Engineer: The target is a putative endonuclease from Burkholderiaceae.

Target sequence: MSCANTILFGAVRKRHADMAWHLYLIECANGSIYTGIAVDVQARYAKHVDGTGARYTRAHKPVRLLATFTMADRSTACRTEYRVKRLPAHEKRALAQGLRALPDTSPDSCACPKAAT

Starting minibinder: DEFLREVRRGYRELEREMRRLPRDSDDFRLARFFASWARVYLRQAERARSDPKIFYNALNQAADALETYARLRRRRQQ

Predicted starting complex, target first:
């Protein structure tokens, strides 16, 4: 068995790092693109891949992560998520490919109740 | 630097395994998903080498993806 990945990472995980908010784009099996935010993006999504918390992916399985973007803080992540979720699929793909910038998320132009709490 | 090297090695091995799996298998889908996570975060870490906060956060995310895959793969082999 040559799964060297198991041996490599048990000992080196947990380096000192400040938590940062991320916006992420995930391609689903039906071609749709899920937009989300989290501090630990992989941990949030691992539950859905394990088949134990597949509420988001119940209709459409995740296929791959397309992109992540580091956010300045939770409020910015929330405002950006709101704007990105409203983009057409082709614009979300352009974001993932680096062909366009994230939407402008000045505080006066966004209301995102989910992240505000 | 040594942490980045270890994560890169793990990613390359996962990618190599993924290419050997039948494309319509659950094992392939599992490997593809976690390979994509490791790759995205490795690219972020490489771009942020001068920013320790972003660099180590990205490396931790990539390593977590590789570790999660290895754990799930062990269960499927038992």
């Amino acid at each position: 068995m040559s799964c060297a990945n198991t041996i490599l990472f048990g000992a080196v995980r947990k380096r000192h790092a400040d938590m940062a908010w991320h916006l992420y784009l995930i391609e689903c099996a039906n071609g749709s693109i899920y937009t989300g935010i989290a501090v630990d993006v992989q941990a949030r999504y691992a539950k859905h891949v394990d088949g134990t918390g597949a509420r988001y992916t119940r209709a459409h399985k995740p296929v791959r992560l397309l992109a992540t973007f580091t956010m300045a803080d939770r409020s910015t992540a929330c405002r950006t998520e709101y704007r990105v979720k409203r983009l057409p699929a082709h614009e979300k793909r352009a974001l993932a490919q680096g062909l366009r910038a994230l939407p402008d998320t000045s505080p006066d132009s966004c209301a995102c109740p989910k992240a505000a709490t | 630097d040594e942490f980045l090297r270890e994560v890169r090695r793990g990613y390359r091995e996962l990618e190599r395994e993924m290419r050997r799996l039948p494309r319509d298998s659950d094992d392939f889908r599992l490997a593809r998903f976690f390979a994509s996570w490791a790759r995205v975060y490795l690219r972020q870490a490489e771009r942020a080498r001068s920013d320790p906060k972003i660099f180590y956060n990205a490396l931790n995310q990539a390593a977590d993806a590789l570790e999660t895959y290895a754990r799930l793969r062990r269960r499927r082999q038992q």

Analyst: Every structure and binding outcome here comes from prediction, not measurement.

Engineer: Binder Leu72 grazes target Asp50. Is Leu72Tyr an upgrade or a downgrade for binding?

Analyst: Neither; it is predicted to be a sideways move, so the parent sequence stands. The tyrosine rests against Asp50, but binder Phe33 and Phe34 lose contact with target Pro62 and Val49, respectively, which may cancel any gain.

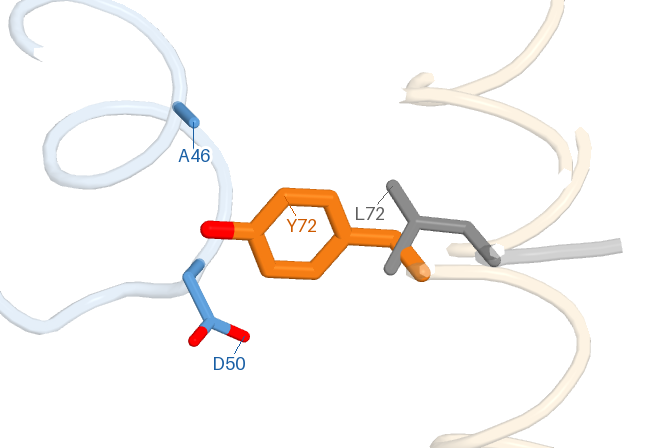
Leu72Tyr, with the old side chain in gray, the new one in orange, and target Ala46 and Asp50 in blue. Each close-up shows one of several predicted models, with close polar atoms joined by dashes; the text follows the consensus of the predictions, so the two can differ.

Engineer: Binder Asn57 brushes target Ala17, Asp18 and His22. In which direction does Asn57Asp push binding?

Analyst: Upward, by prediction, and this mutant becomes the parent sequence. Asp57 hydrogen-bonds to His22, plausibly because a carboxylate is a stronger acceptor than an amide. The binder's first helix also picks up target Phe9 and Val12.

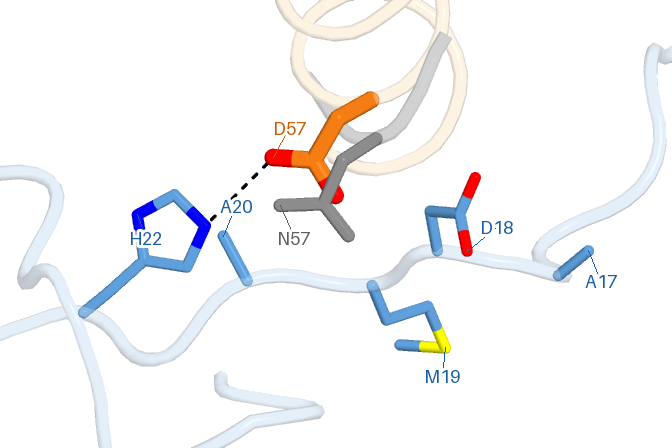
Asn57Asp with target Ala17, Asp18 and His22.

Engineer: Consider Asp26Glu, at a position in the binder's second helix with no lasting target contact. Does it raise, lower or preserve binding?

Analyst: It preserves predicted binding and is not kept. The longer acid finds no stable partner either, and contacts gained and lost elsewhere seem to balance.

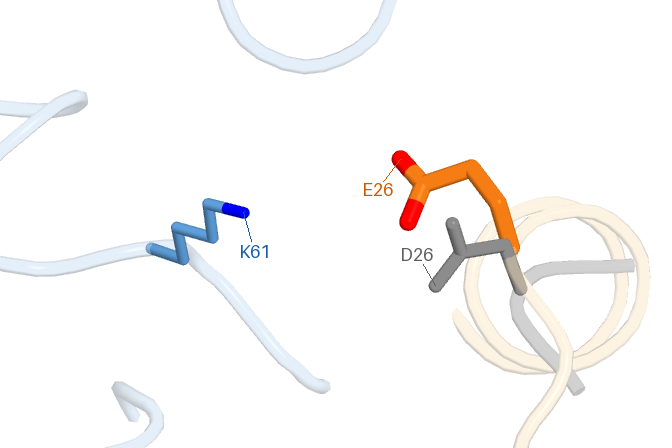
Asp26Glu with target Lys61.

Engineer: Binder Ser36 lies against target Arg64 and hydrogen-bonds to the backbone of target Leu65. Does Ser36Pro enhance binding?

Analyst: No, predicted binding falls sharply, and the binder cannot be placed reliably. Proline lacks the hydroxyl and tends to disrupt helices, so it probably spoils the second helix's fit against this target strand.

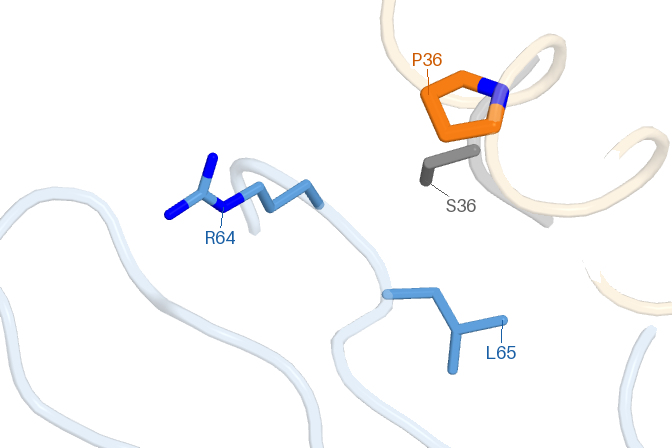
Ser36Pro with target Arg64 and Leu65.

Engineer: Val7, in the binder's first helix, touches target Phe9. Is Val7Phe an upgrade or a downgrade?

Analyst: A predicted downgrade. The new ring makes no consistent target contact, and binder Glu2 and Phe3 let go of target Val12 and Arg13, respectively. Its bulk may disturb how this helix meets the target's N-terminal stretch.

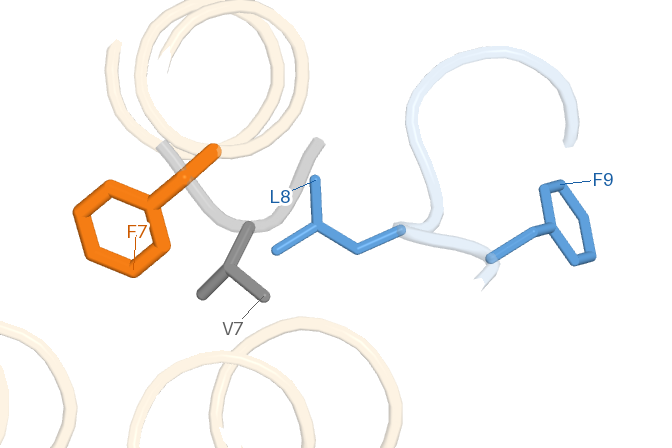
Val7Phe with target Leu8 and Phe9.

Engineer: In the parent sequence, binder Leu72 only skims target Val49. Which way does Leu72Lys push binding?

Analyst: Downward, in the prediction. Lysine meets target Ala46 and forms a salt bridge with target Asp50, yet the binder's first helix loses contacts with target Phe9 and Val12. The new charge pair apparently does not compensate.

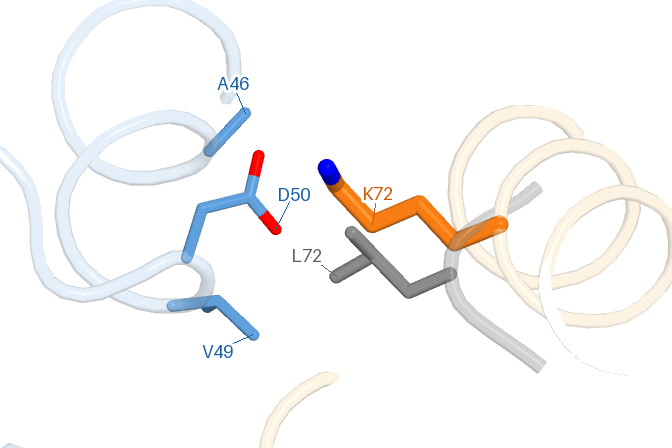
Leu72Lys with target Ala46, Val49 and Asp50.

Engineer: Consider Arg75Glu, late in the binder's third helix, where arginine just reaches target Asp50. Does it raise, lower or preserve binding?

Analyst: It lowers computed binding. Glutamate holds no target contact, and first-helix contacts with target Phe9 and Val12 drop away. Reversing the charge near an aspartate may turn a weak attraction into repulsion.

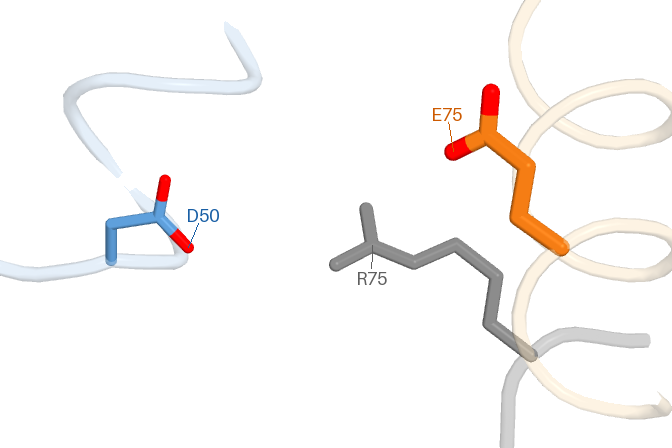
Arg75Glu with target Asp50.

Engineer: Binder Arg71 has no regular partner on the target. Does Arg71Tyr enhance binding?

Analyst: No, it reduces predicted binding. Tyrosine finds no partner either, and the binder shifts, giving up contacts with target Val12, Lys14 and Asp18. Local contacts do not explain the shift.

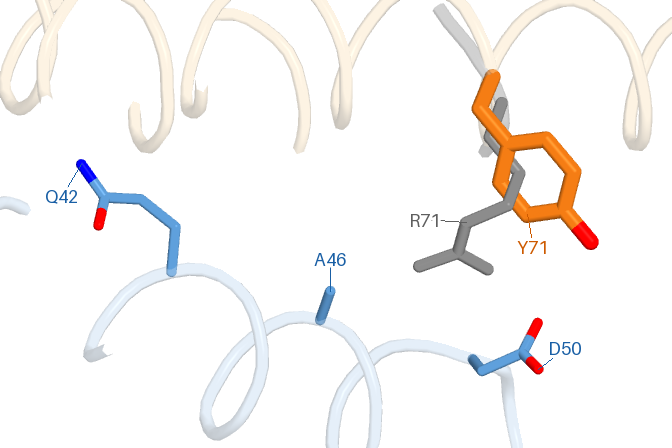
Arg71Tyr with target Gln42, Ala46 and Asp50.

Engineer: Binder Asp64 forms a salt bridge with target Arg13 and touches target Gln42, though it sits near the like-charged target Asp40. Is Asp64Trp an upgrade or a downgrade?

Analyst: A downgrade, as modelled. Tryptophan keeps the Gln42 contact but forfeits the salt bridge, which probably matters more than relieving the repulsion from Asp40.

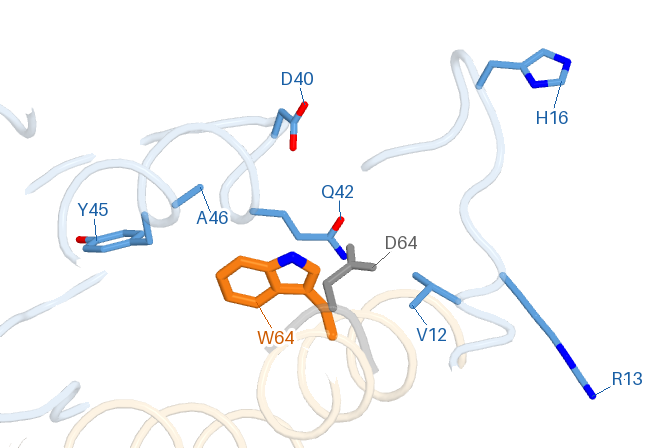
Asp64Trp with target Arg13, Asp40 and Gln42.

Engineer: Gln61, in the binder's third helix, hydrogen-bonds to the backbone of target Val39. In which direction does Gln61His push binding?

Analyst: Upward, by prediction, so it joins Asn57Asp in the parent sequence. The histidine settles against target His22 and Val41. A compact ring may fill this space better than a flexible amide side chain.

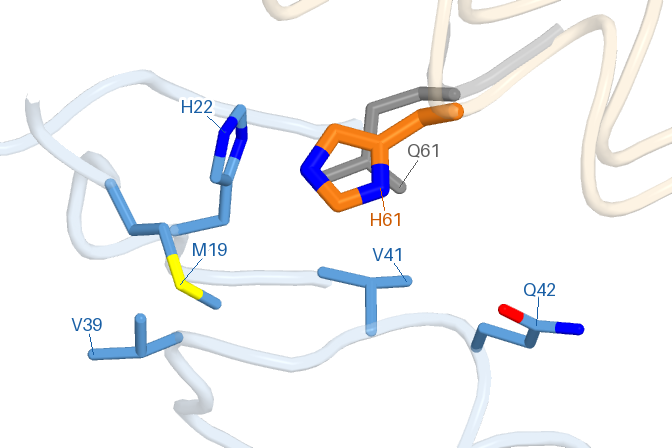
Gln61His with target His22, Val39 and Val41.

Engineer: Consider Val40Met. This binder valine nestles against target Leu65, Ala67 and Thr68. Does the change raise, lower or preserve binding?

Analyst: It lowers predicted binding greatly, leaving no trustworthy bound arrangement. The second helix lies close to the target strand here, probably with too little room for the longer methionine.

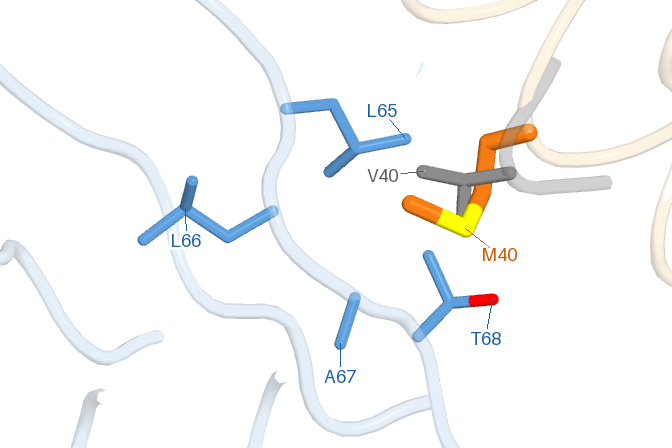
Val40Met with target Leu65, Ala67 and Thr68.

Engineer: Binder Asp57 hydrogen-bonds to target His22. Does Asp57His enhance binding?

Analyst: No, binding is predicted to be far weaker. His57 only brushes target Asp18 and His22, and binder Tyr41 also loses its hydrogen bond and packing with His22. Since aspartate beats both asparagine and histidine, a small, negatively charged acceptor seems to suit this site.

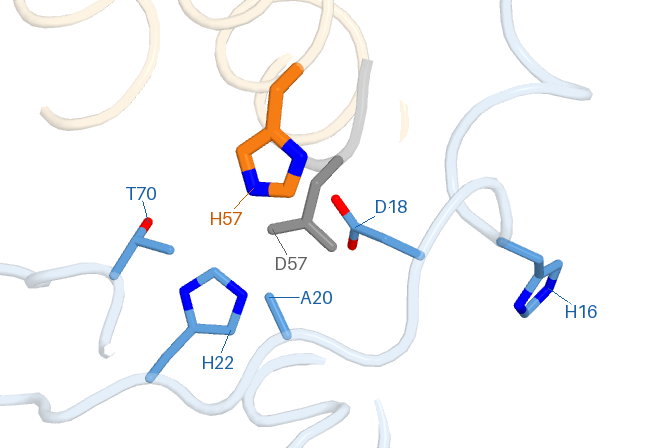
Asp57His with target Asp18 and His22.

Engineer: Binder Tyr56 leans on Lys14 in a target loop. Is Tyr56Phe an upgrade or a downgrade?

Analyst: A computed downgrade. Phenylalanine keeps no lasting contact, and the binder's first helix loses some packing with target Phe9 and Val12. The hydroxyl may help the ring sit beside this polar loop.

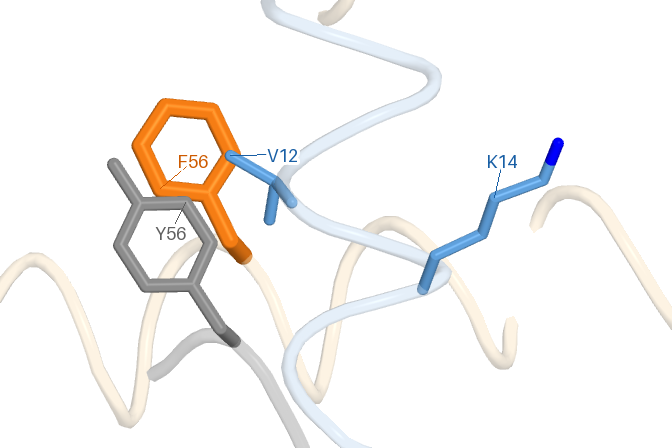
Tyr56Phe with target Val12 and Lys14.

Engineer: Binder Glu6 touches target Phe9 and Val12, and binder Asp26 now has a salt bridge with target Lys61. Which way do Glu6Pro and Asp26Gly together push binding?

Analyst: Downward, in the prediction. Pro6 touches target Leu8 instead, and Gly26 loses the salt bridge. Both residues can destabilize helices, but this mutant cannot separate their effects.

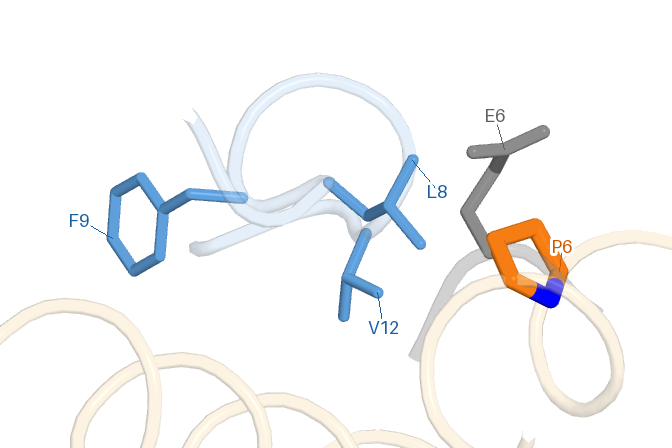
Glu6Pro with target Leu8, Phe9 and Val12.

Engineer: Consider Trp37Phe with Leu66Ile. Binder Trp37 contacts target Tyr24, Ile26, Val41, Tyr45 and Leu65, while binder Leu66 contacts target Ile7 and Phe9. Does the pair raise, lower or preserve binding?

Analyst: It raises predicted binding, and both changes enter the parent sequence. Phe37 sits against target Val41, Gln42 and Leu65, and Ile66 keeps Phe9. Binder Ile54 gains target Thr70, and binder Asp57 adds a hydrogen bond to the backbone of target Ala20. The helices may seat better overall, though neither change can be credited alone.

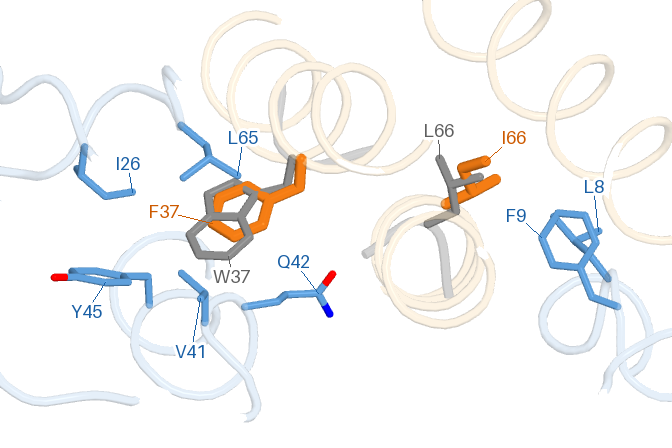
Trp37Phe and Leu66Ile with target Phe9, Val41, Gln42 and Leu65.

Engineer: Binder Ala58 makes no sustained target contact. Does Ala58His enhance binding?

Analyst: No, modelled binding drops steeply. His58 hydrogen-bonds to target Thr70, but binder Gln44 and Ile54 lose that residue, and binder Val40 loses target Thr68. The larger side chain probably crowds its neighbours off the strand.

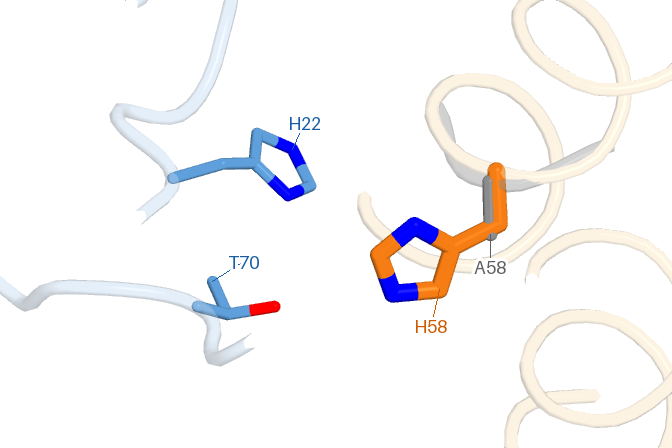
Ala58His with target His22 and Thr70.

Engineer: In the parent sequence, binder Leu72 now rests on target Asp50, while Ala58 has no partner. Is Ala58His with Leu72Ile an upgrade or a downgrade?

Analyst: A predicted downgrade, though milder than Ala58His alone. Ile72 keeps Asp50 and His58 again bonds to target Thr70, while binder Gln44 loses its hydrogen bonds to target Thr68 and Thr70. Isoleucine may soften the damage, but its contacts do not show how.

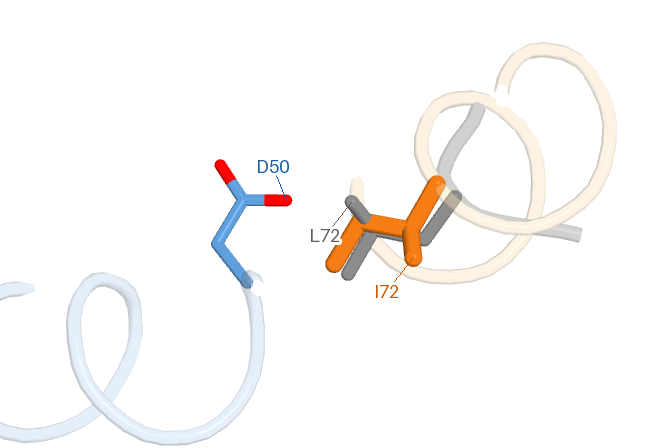
Leu72Ile with target Asp50.

Engineer: Binder Tyr11 has no stable target contact, and binder Arg32 grazes target Val63 and Arg64. In which direction do Tyr11Leu and Arg32Glu push binding?

Analyst: Downward, as computed, even though Glu32 forms a salt bridge with Arg64. The contacts do not account for this, and either change could be responsible.

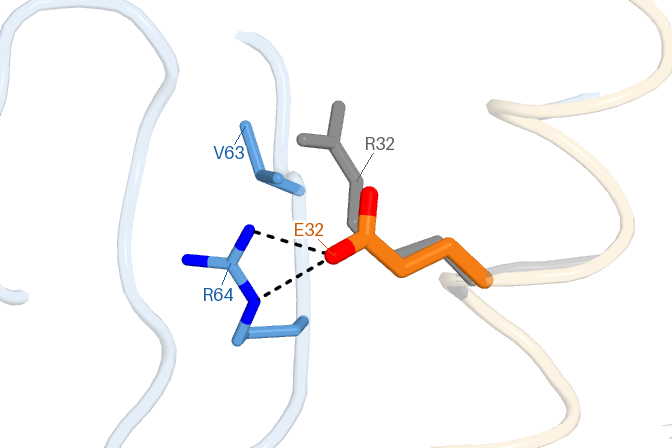
Arg32Glu with target Val63 and Arg64.

Engineer: Which design is best overall?

Analyst: The one carrying Asn57Asp, Gln61His, Trp37Phe and Leu66Ile. It is predicted to bind far better than the starting design, with a confidently modelled interface.

Final sequence: DEFLREVRRGYRELEREMRRLPRDSDDFRLARFFASFARVYLRQAERARSDPKIFYDALNHAADAIETYARLRRRRQQ

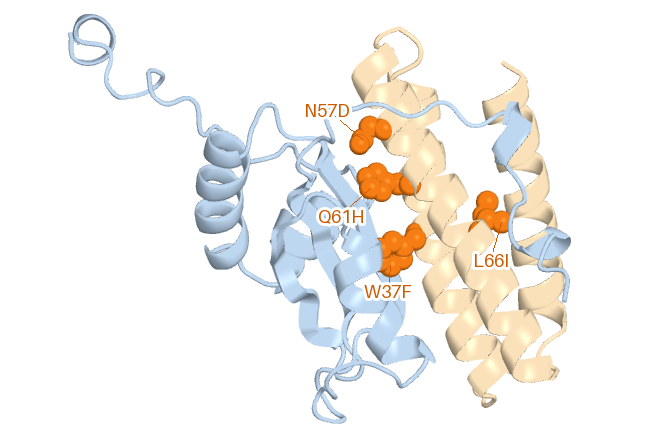
The whole final complex, with the target in pale blue, the binder in pale orange and side chains that differ from the start as orange spheres.

Engineer: What does this target want from a binder?

Analyst: The predictions favor a second helix fitted closely to the target strand from Arg64 to Thr70. On the binder, that means a small hydrogen-bonding Ser36, a compact Val40 and a polar Gln44, with phenylalanines at 33, 34 and 37 covering the target helix from Val41 to Val49. The support for Phe37 comes only in combination with Ile66.

On the third helix, they favor Asp57 and the His61 ring against target His22, an acidic Asp64 for target Arg13, and tyrosine at 56 beside target Lys14. Binder Phe3, Val7 and Ile66 supply hydrophobic surface for target Phe9, and many of the poorer mutants lose first-helix contacts in that region.

They disfavor proline at binder position 36, extra bulk at 7, 40 or 58, removing the acid at 57 or 64, and reversing the charge at 75. A new salt bridge or hydrogen bond is not enough to improve predicted binding, especially when established contacts are lost along with it.